The target is the Ig-like C2-type domain of the human cell adhesion molecule CEACAM7.

Target sequence: PKPSITSNNFNPVENKDIVVLTCQPETQNTTYLWWVNNQSLLVSPRLLLSTDNRTLVLLSATKNDIGPYECEIQNPVGASRSDPVTLN

Starting binder, a 90-residue minibinder: SSLMSVREFLIKELGAKPEEVDYHLSRASKRLYGIFKLVGIEVSPEEIDRLFLDSPVEEIREELVKAPSDLDVLIQIIFVHVSSKIRKNQ

Co-folded model of the target and the binder:
């Protein structure tokens, strides 16, 4: 099944708002990966991942954080990637 | 050189009211605690509070002076910095 991304805020104020993106649904025996601008997620002081990688927190939004964002679920059977999500 | 805290910087150099600064720092501290609980980082609320009050401004002065002189923006810079300090100790 294809995952989806939910968020607390799709219209963050630059340099003021926190954005929480969650890969849904929560699934056992699953590895979660994140893609930003068609690349694997880059390490940044402004980005925080939960221990299971299902939740991505953007501590301070910038103009360069529009996306697109995608999450991917992987399990022994295969992988499935979400539709892209952008921030405004 | 001074051991000015980020709190003192906001009051003395930005000219923000102490009560307003303390409100925003406290709010930022509580938000960071909530985010750390969400993502599985264990840190005491007291340690987060201390870092928001006592972090030396010299750790991020360049970022603070380059940014717009807007309290909300500067608080967010401090917020990211405190998060980074805690994460480096994990």

Structures and outcomes alike are computed: a model's judgement of the interface, not a laboratory measurement, decides whether each variant counts as better or worse.

Q: The starting binder is the first reference. Relative to it, is the S69→N variant a tighter or a looser binder of the target?

A: Tighter, by prediction. S69 sits in a loop of the binder, just ahead of its fifth helix, and has no steady contact with the target. N69 has none either. Serine and asparagine are both small, polar and uncharged, so the swap changes little in kind, and the contacts do not explain the gain. The mutation is carried forward, and the S69→N design becomes the reference.

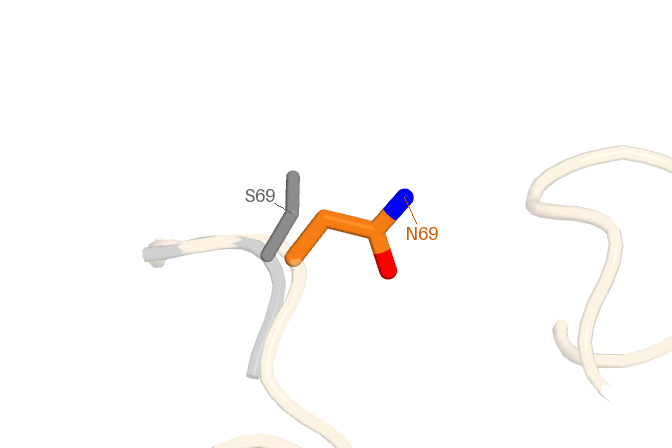
Close-up of S69→N, with the old side chain in gray and the new one in orange; target residues are shown in blue in these views, but none lies close enough to be drawn here. The close-ups each come from a single predicted structure, whose polar contacts are dashed; some don't hold up in repeat predictions, and the text doesn't count them.

Q: Is R31→Y tolerated without loss of affinity?

A: No, a loss of affinity is predicted. R31 is on the binder's second helix, where its long side chain lies against the target's I18. Y31 still reaches I18, so the contact survives while the character of the side chain changes: a positive charge gives way to an aromatic ring with a hydroxyl. The contacts alone do not show why this costs anything. The reference stays as it was.

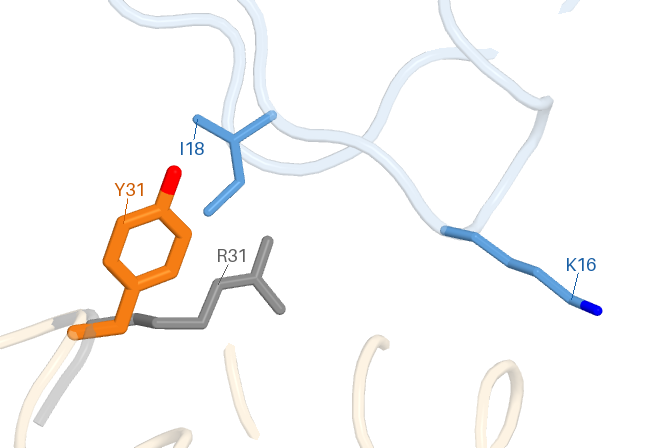
Close-up of R31→Y, with the target's K16 and I18.

Q: Is the L38→H variant a stronger or weaker binder than the reference?

A: Weaker, according to the prediction. L38, also on the second helix, rests its greasy side chain on the target's V20. H38 gives up that contact and only grazes the target's T55. Nearby, the binder's V39 no longer meets the target's L49. A likely reason is polarity: histidine is a poorer partner than leucine for a nonpolar residue such as V20. The mutation is dropped.

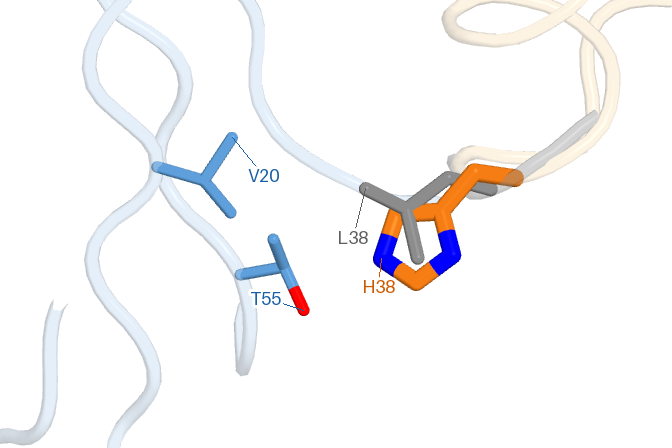
Close-up of L38→H, with the target's V20 and T55.

Q: Is the interaction with the target likely to be reinforced by Q76→W?

A: No, it is likely undermined, and the predicted loss is large. Q76 is on the fifth helix, in the middle of a busy patch. It touches the target's N15, K16 and S60, and its side chain hydrogen-bonds to the backbone of L59. For W76 the model settles on no reliable placement, so none of those contacts can be counted on. Tryptophan is much bulkier than glutamine and lacks its amide group, which probably makes it a poor substitute here. The reference is unchanged.

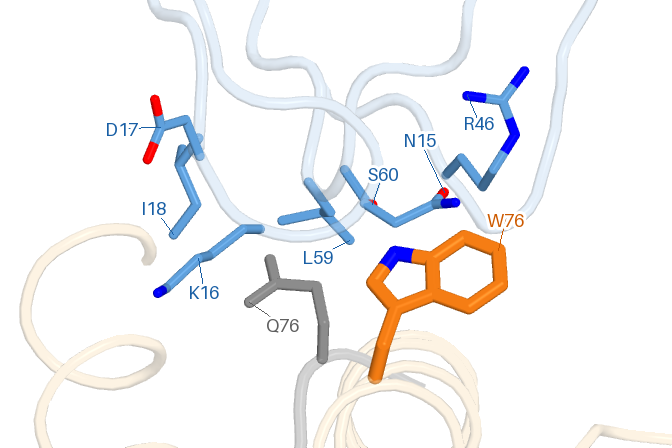
Close-up of Q76→W, with the target's N15, K16, D17, I18, R46, L59 and S60.

Q: Relative to the reference, is the F79→Y variant a tighter or a looser binder of the target?

A: Looser, and by a wide margin in the prediction. F79, on the fifth helix, sits against the target's I18 and L59, both nonpolar. Y79 keeps both neighbors. Elsewhere the binder's D72 gains a salt bridge with the target's K16, while V39 loses its contact with L49. Tyrosine is essentially phenylalanine plus a hydroxyl, so the added polarity in a greasy spot is a plausible culprit. The salt bridge gained does not rescue the variant, and F79 stays.

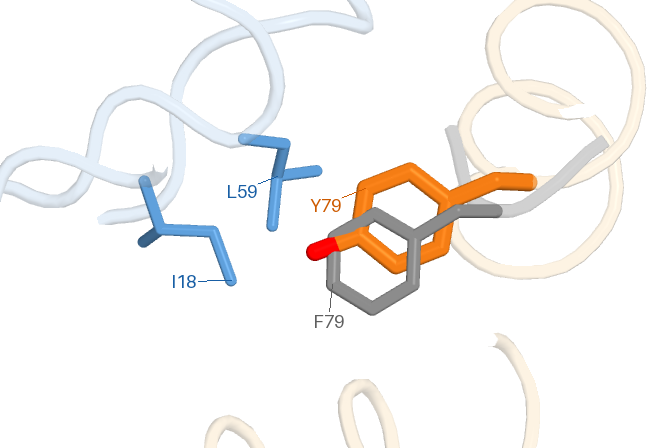
Close-up of F79→Y, with the target's I18 and L59.

Q: Is F36→I tolerated without loss of affinity?

A: No, a large loss of affinity is predicted. F36 is on the second helix and spreads its aromatic ring over the target's L48. I36 is also nonpolar but smaller, and it makes only slight contact with L48. The binder's R87 picks up a hydrogen bond to the backbone of the target's S44, while Q76 loses its contact with N15. The likeliest reading is that isoleucine keeps the greasy character but not the size needed to cover L48. The reference keeps F36.

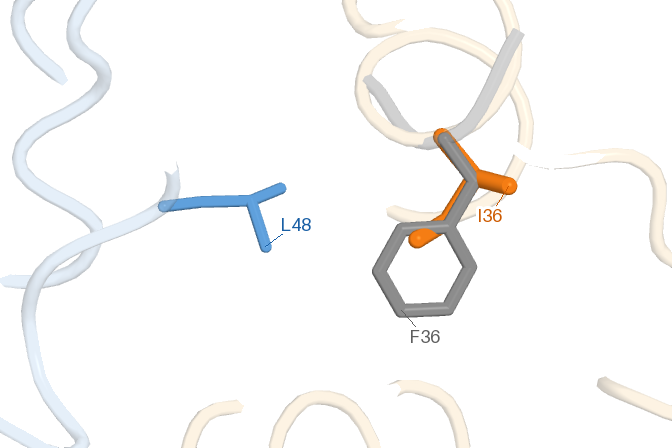
Close-up of F36→I, with the target's L48.

Q: Is the L38→P variant a stronger or weaker binder than the reference?

A: Much weaker, the model predicts. This is the second-helix position already tried with histidine, where L38 covers the target's V20. P38 gets no dependable placement at the interface, so that contact cannot be relied on. Proline is nonpolar, so polarity is not the issue this time; it fits poorly within a helix, and a disturbed helix is the probable cause. L38 remains in the reference.

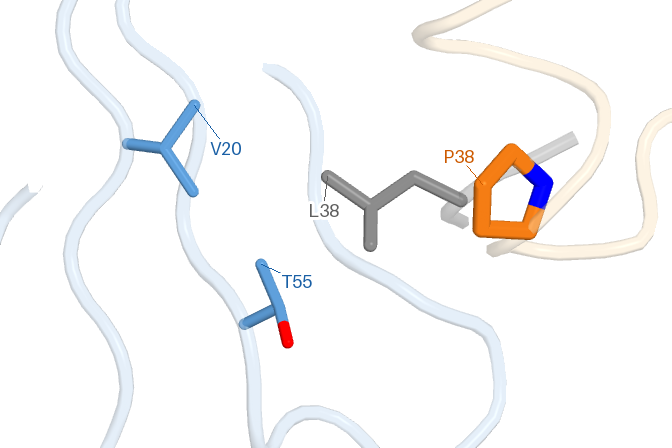
Close-up of L38→P, the variant laid onto the earlier design's pose, with the target's V20 and T55.

Q: Is the interaction with the target likely to be reinforced by D72→E?

A: Yes, it is likely reinforced, the prediction says. D72 is on the fifth helix, and in the reference it lies against the target's K16 without a steady salt bridge. E72 keeps that contact and adds the salt bridge. The binder's V73 next door also gains contact with the target's N15. Glutamate carries the same negative charge on a slightly longer side chain, which may help it pair with the lysine. The mutation is carried forward, so the reference now holds S69→N and D72→E.

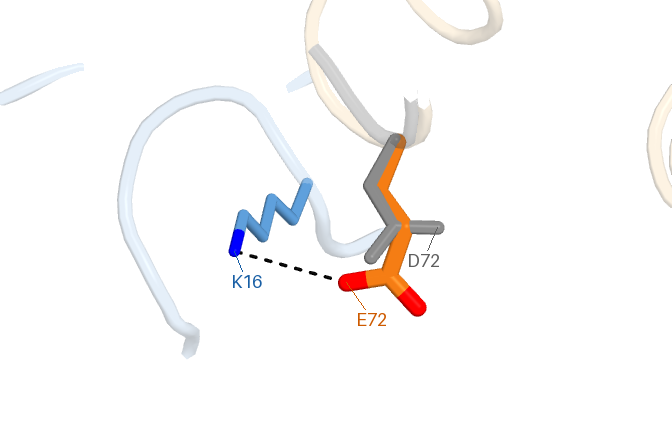
Close-up of D72→E, with the target's K16.

Q: Relative to the reference, is the S83→Q variant a tighter or a looser binder of the target?

A: Looser, with a large predicted drop. S83 is on the fifth helix and makes only marginal contact with the target's L59. Q83 does more on paper: it lies against L59 and its side chain hydrogen-bonds to the backbone of P45. At the same time, the binder's R87 loses its own hydrogen bond to the P45 backbone. The larger side chain may crowd a place that suits a small one. New contacts are no guarantee of a better interface, and S83 stays.

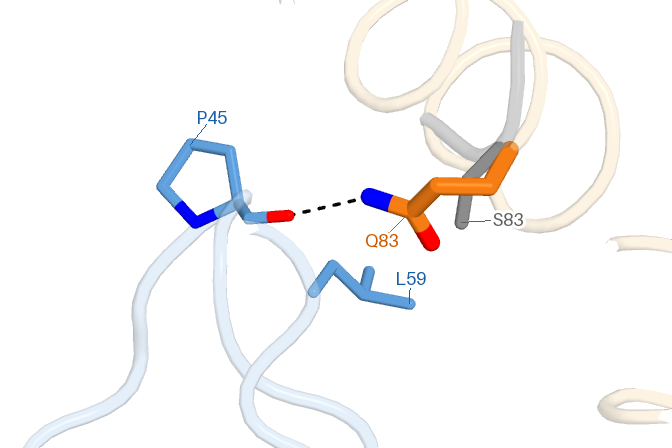
Close-up of S83→Q, with the target's P45 and L59.

Q: Is D70→N tolerated without loss of affinity?

A: No, affinity is predicted to fall sharply. D70 lies in the loop leading into the fifth helix and forms a salt bridge with the target's K16. N70 is nearly the same size but uncharged, and it has no steady contact with the target. Other contacts go too: the binder's I41 with L48, E72 packed against K16, and V73 with N15. Losing the negative charge opposite a lysine is the probable root of the problem. The reference keeps D70.

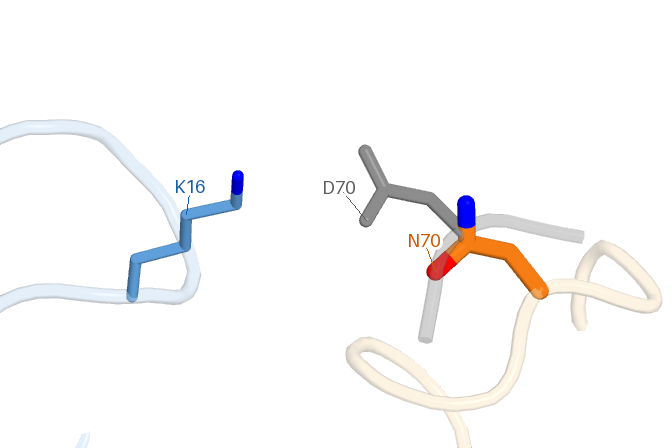
Close-up of D70→N, with the target's K16.

Q: Is the Q76→K variant a stronger or weaker binder than the reference?

A: Weaker, by prediction. At this fifth-helix position, K76 still touches the target's N15, K16 and S60. Its side chain hydrogen-bonds to the backbone of L59, as glutamine's does, and to that of K16 as well. Yet the binder's I41 loses L48, and V73 loses both N15 and K16. Lysine brings a positive charge close to the target's own K16, and repulsion between the two may outweigh the extra hydrogen bond. Q76 is retained.

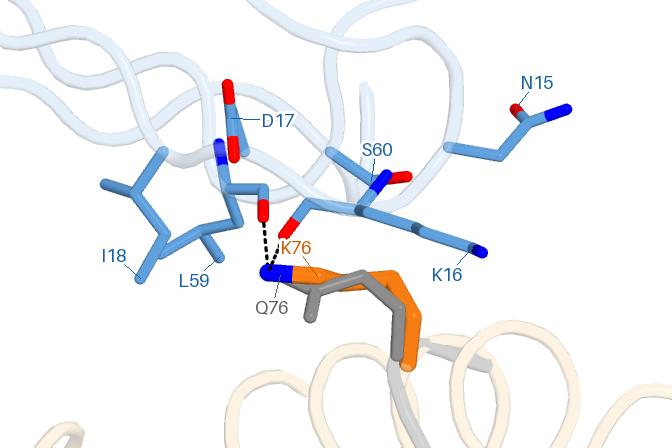
Close-up of Q76→K, with the target's N15, K16, D17, I18, L59 and S60.

Q: Is the interaction with the target likely to be reinforced by F79→L?

A: Yes, it is likely reinforced in the model's view, although contacts are lost. On the fifth helix, F79 sits against the target's I18 and L59, while L79 keeps only L59. The binder's I35 and V80 also let go of L59. Leucine preserves the nonpolar character that tyrosine compromised at this position, but that explains why it is tolerated, not why it does better. The contacts leave the gain unexplained. The mutation is carried forward, and the reference now holds S69→N, D72→E and F79→L.

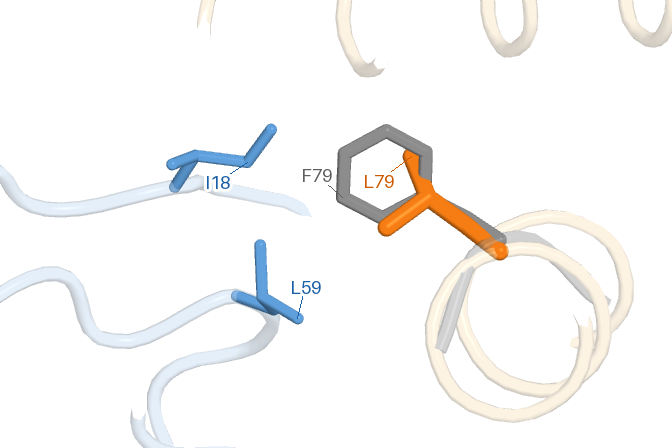
Close-up of F79→L, with the target's I18 and L59.

Q: Relative to the reference, is the R87→K variant a tighter or a looser binder of the target?

A: Neither; the predicted affinity matches the reference. R87, towards the end of the fifth helix, hydrogen-bonds through its side chain to the backbone of the target's P45 and L47, and lies along L48. K87 loses both hydrogen bonds but keeps L48. Both residues are long and positively charged, and that shared character may be enough here. With no gain, the reference keeps R87.

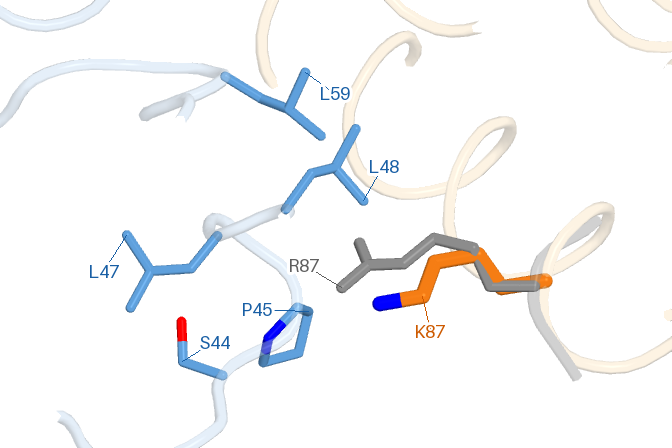
Close-up of R87→K, with the target's S44, P45, L47, L48 and L59.

Q: Is V80→Y tolerated without loss of affinity?

A: No, a large loss of affinity is predicted. V80 is on the fifth helix, nestled against the target's P45 and R46. Y80 touches the same two residues, but contacts elsewhere suffer: the binder's V39 loses its backbone-to-backbone hydrogen bond with T51, and V73 loses N15. Tyrosine is far larger than valine, so it may fit only at the expense of its surroundings. V80 stays.

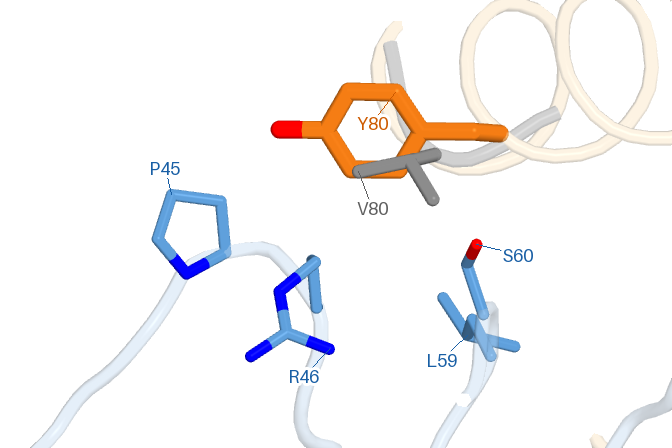
Close-up of V80→Y, with the target's P45, R46, L59 and S60.

Q: Is the R31→N variant a stronger or weaker binder than the reference?

A: Neither, about on par with it in the prediction. On the second helix, R31 lies against the target's I18, whereas the shorter N31 hardly meets it. Asparagine is uncharged, as tyrosine is, so losing the arginine's charge cannot by itself account for the poorer result with tyrosine. The contact with I18 appears to matter little. The reference keeps R31.

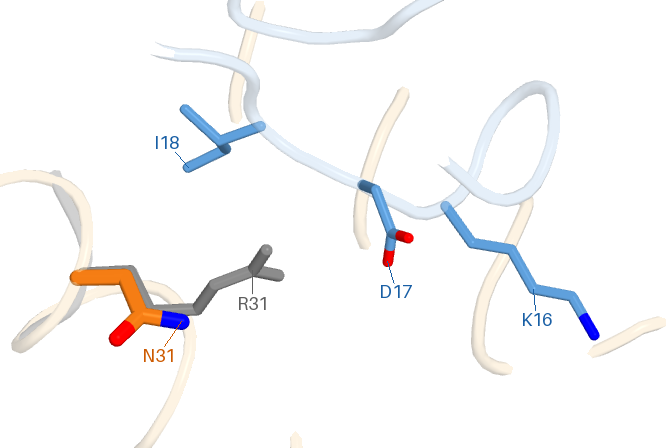
Close-up of R31→N, with the target's K16, D17 and I18.

Q: Is the interaction with the target likely to be reinforced by L79→R?

A: No, it is likely undermined, according to the prediction. L79 rests on the target's L59. R79 lies against I18 instead, and its side chain hydrogen-bonds to the backbone of K16 and L59. The binder's Q76 gains a hydrogen bond to S60 but loses the one to the L59 backbone. A charged side chain in a greasy spot is the likely cost, one the new hydrogen bonds do not repay. L79 stays.

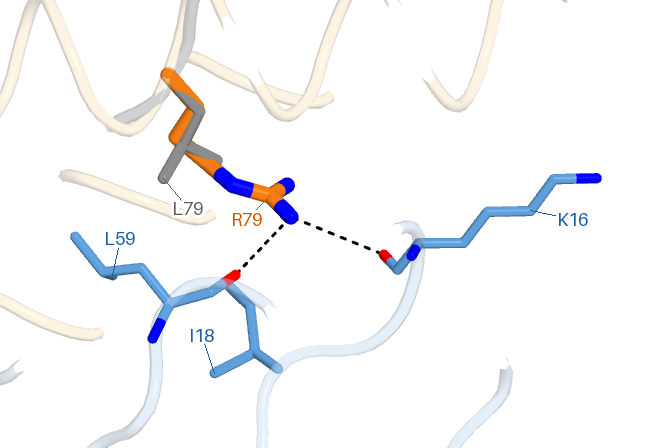
Close-up of L79→R, with the target's K16, I18 and L59.

Q: Which design comes out best overall?

A: The last reference, which carries S69→N, D72→E and F79→L. It is predicted to be far better than the starting binder.

Final sequence: SSLMSVREFLIKELGAKPEEVDYHLSRASKRLYGIFKLVGIEVSPEEIDRLFLDSPVEEIREELVKAPNDLEVLIQIILVHVSSKIRKNQ

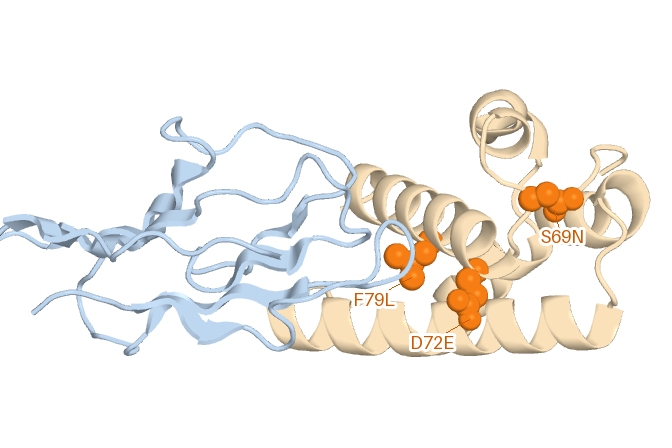
The whole final complex, with the target in pale blue, the binder in pale orange and the side chains that differ from the start as orange spheres.

Q: What does this target want from a binder?

A: The predictions favor acids facing the target's K16: a negative charge at position 70, and at 72 the longer glutamate over aspartate. Between them, position 76 favors glutamine, neutral and able to hydrogen-bond to the L59 backbone; bulky tryptophan and positively charged lysine both do worse.

The greasy contacts need matching side chains. Position 36 favors a large aromatic over L48, and position 38 favors leucine by V20, with a polar residue or a helix-disrupting proline best avoided. Position 79 favors a nonpolar side chain, leucine above phenylalanine, and neither tyrosine's hydroxyl nor arginine's charge suits it. Position 80 favors compact valine beside P45 and R46, and position 83 favors small serine.

Some positions are more forgiving. Position 87 accepts arginine or lysine, though no uncharged residue is tried there. Position 31 accepts arginine or asparagine but not tyrosine, for reasons that remain unclear. Asparagine at 69 helps without touching the target, also unexplained.

Counting contacts is a poor guide: some variants gain hydrogen bonds and fare worse, while F79→L loses contacts and fares better. What the predictions reward most consistently is charge opposite charge, greasy against greasy, and side chains no larger than their place allows.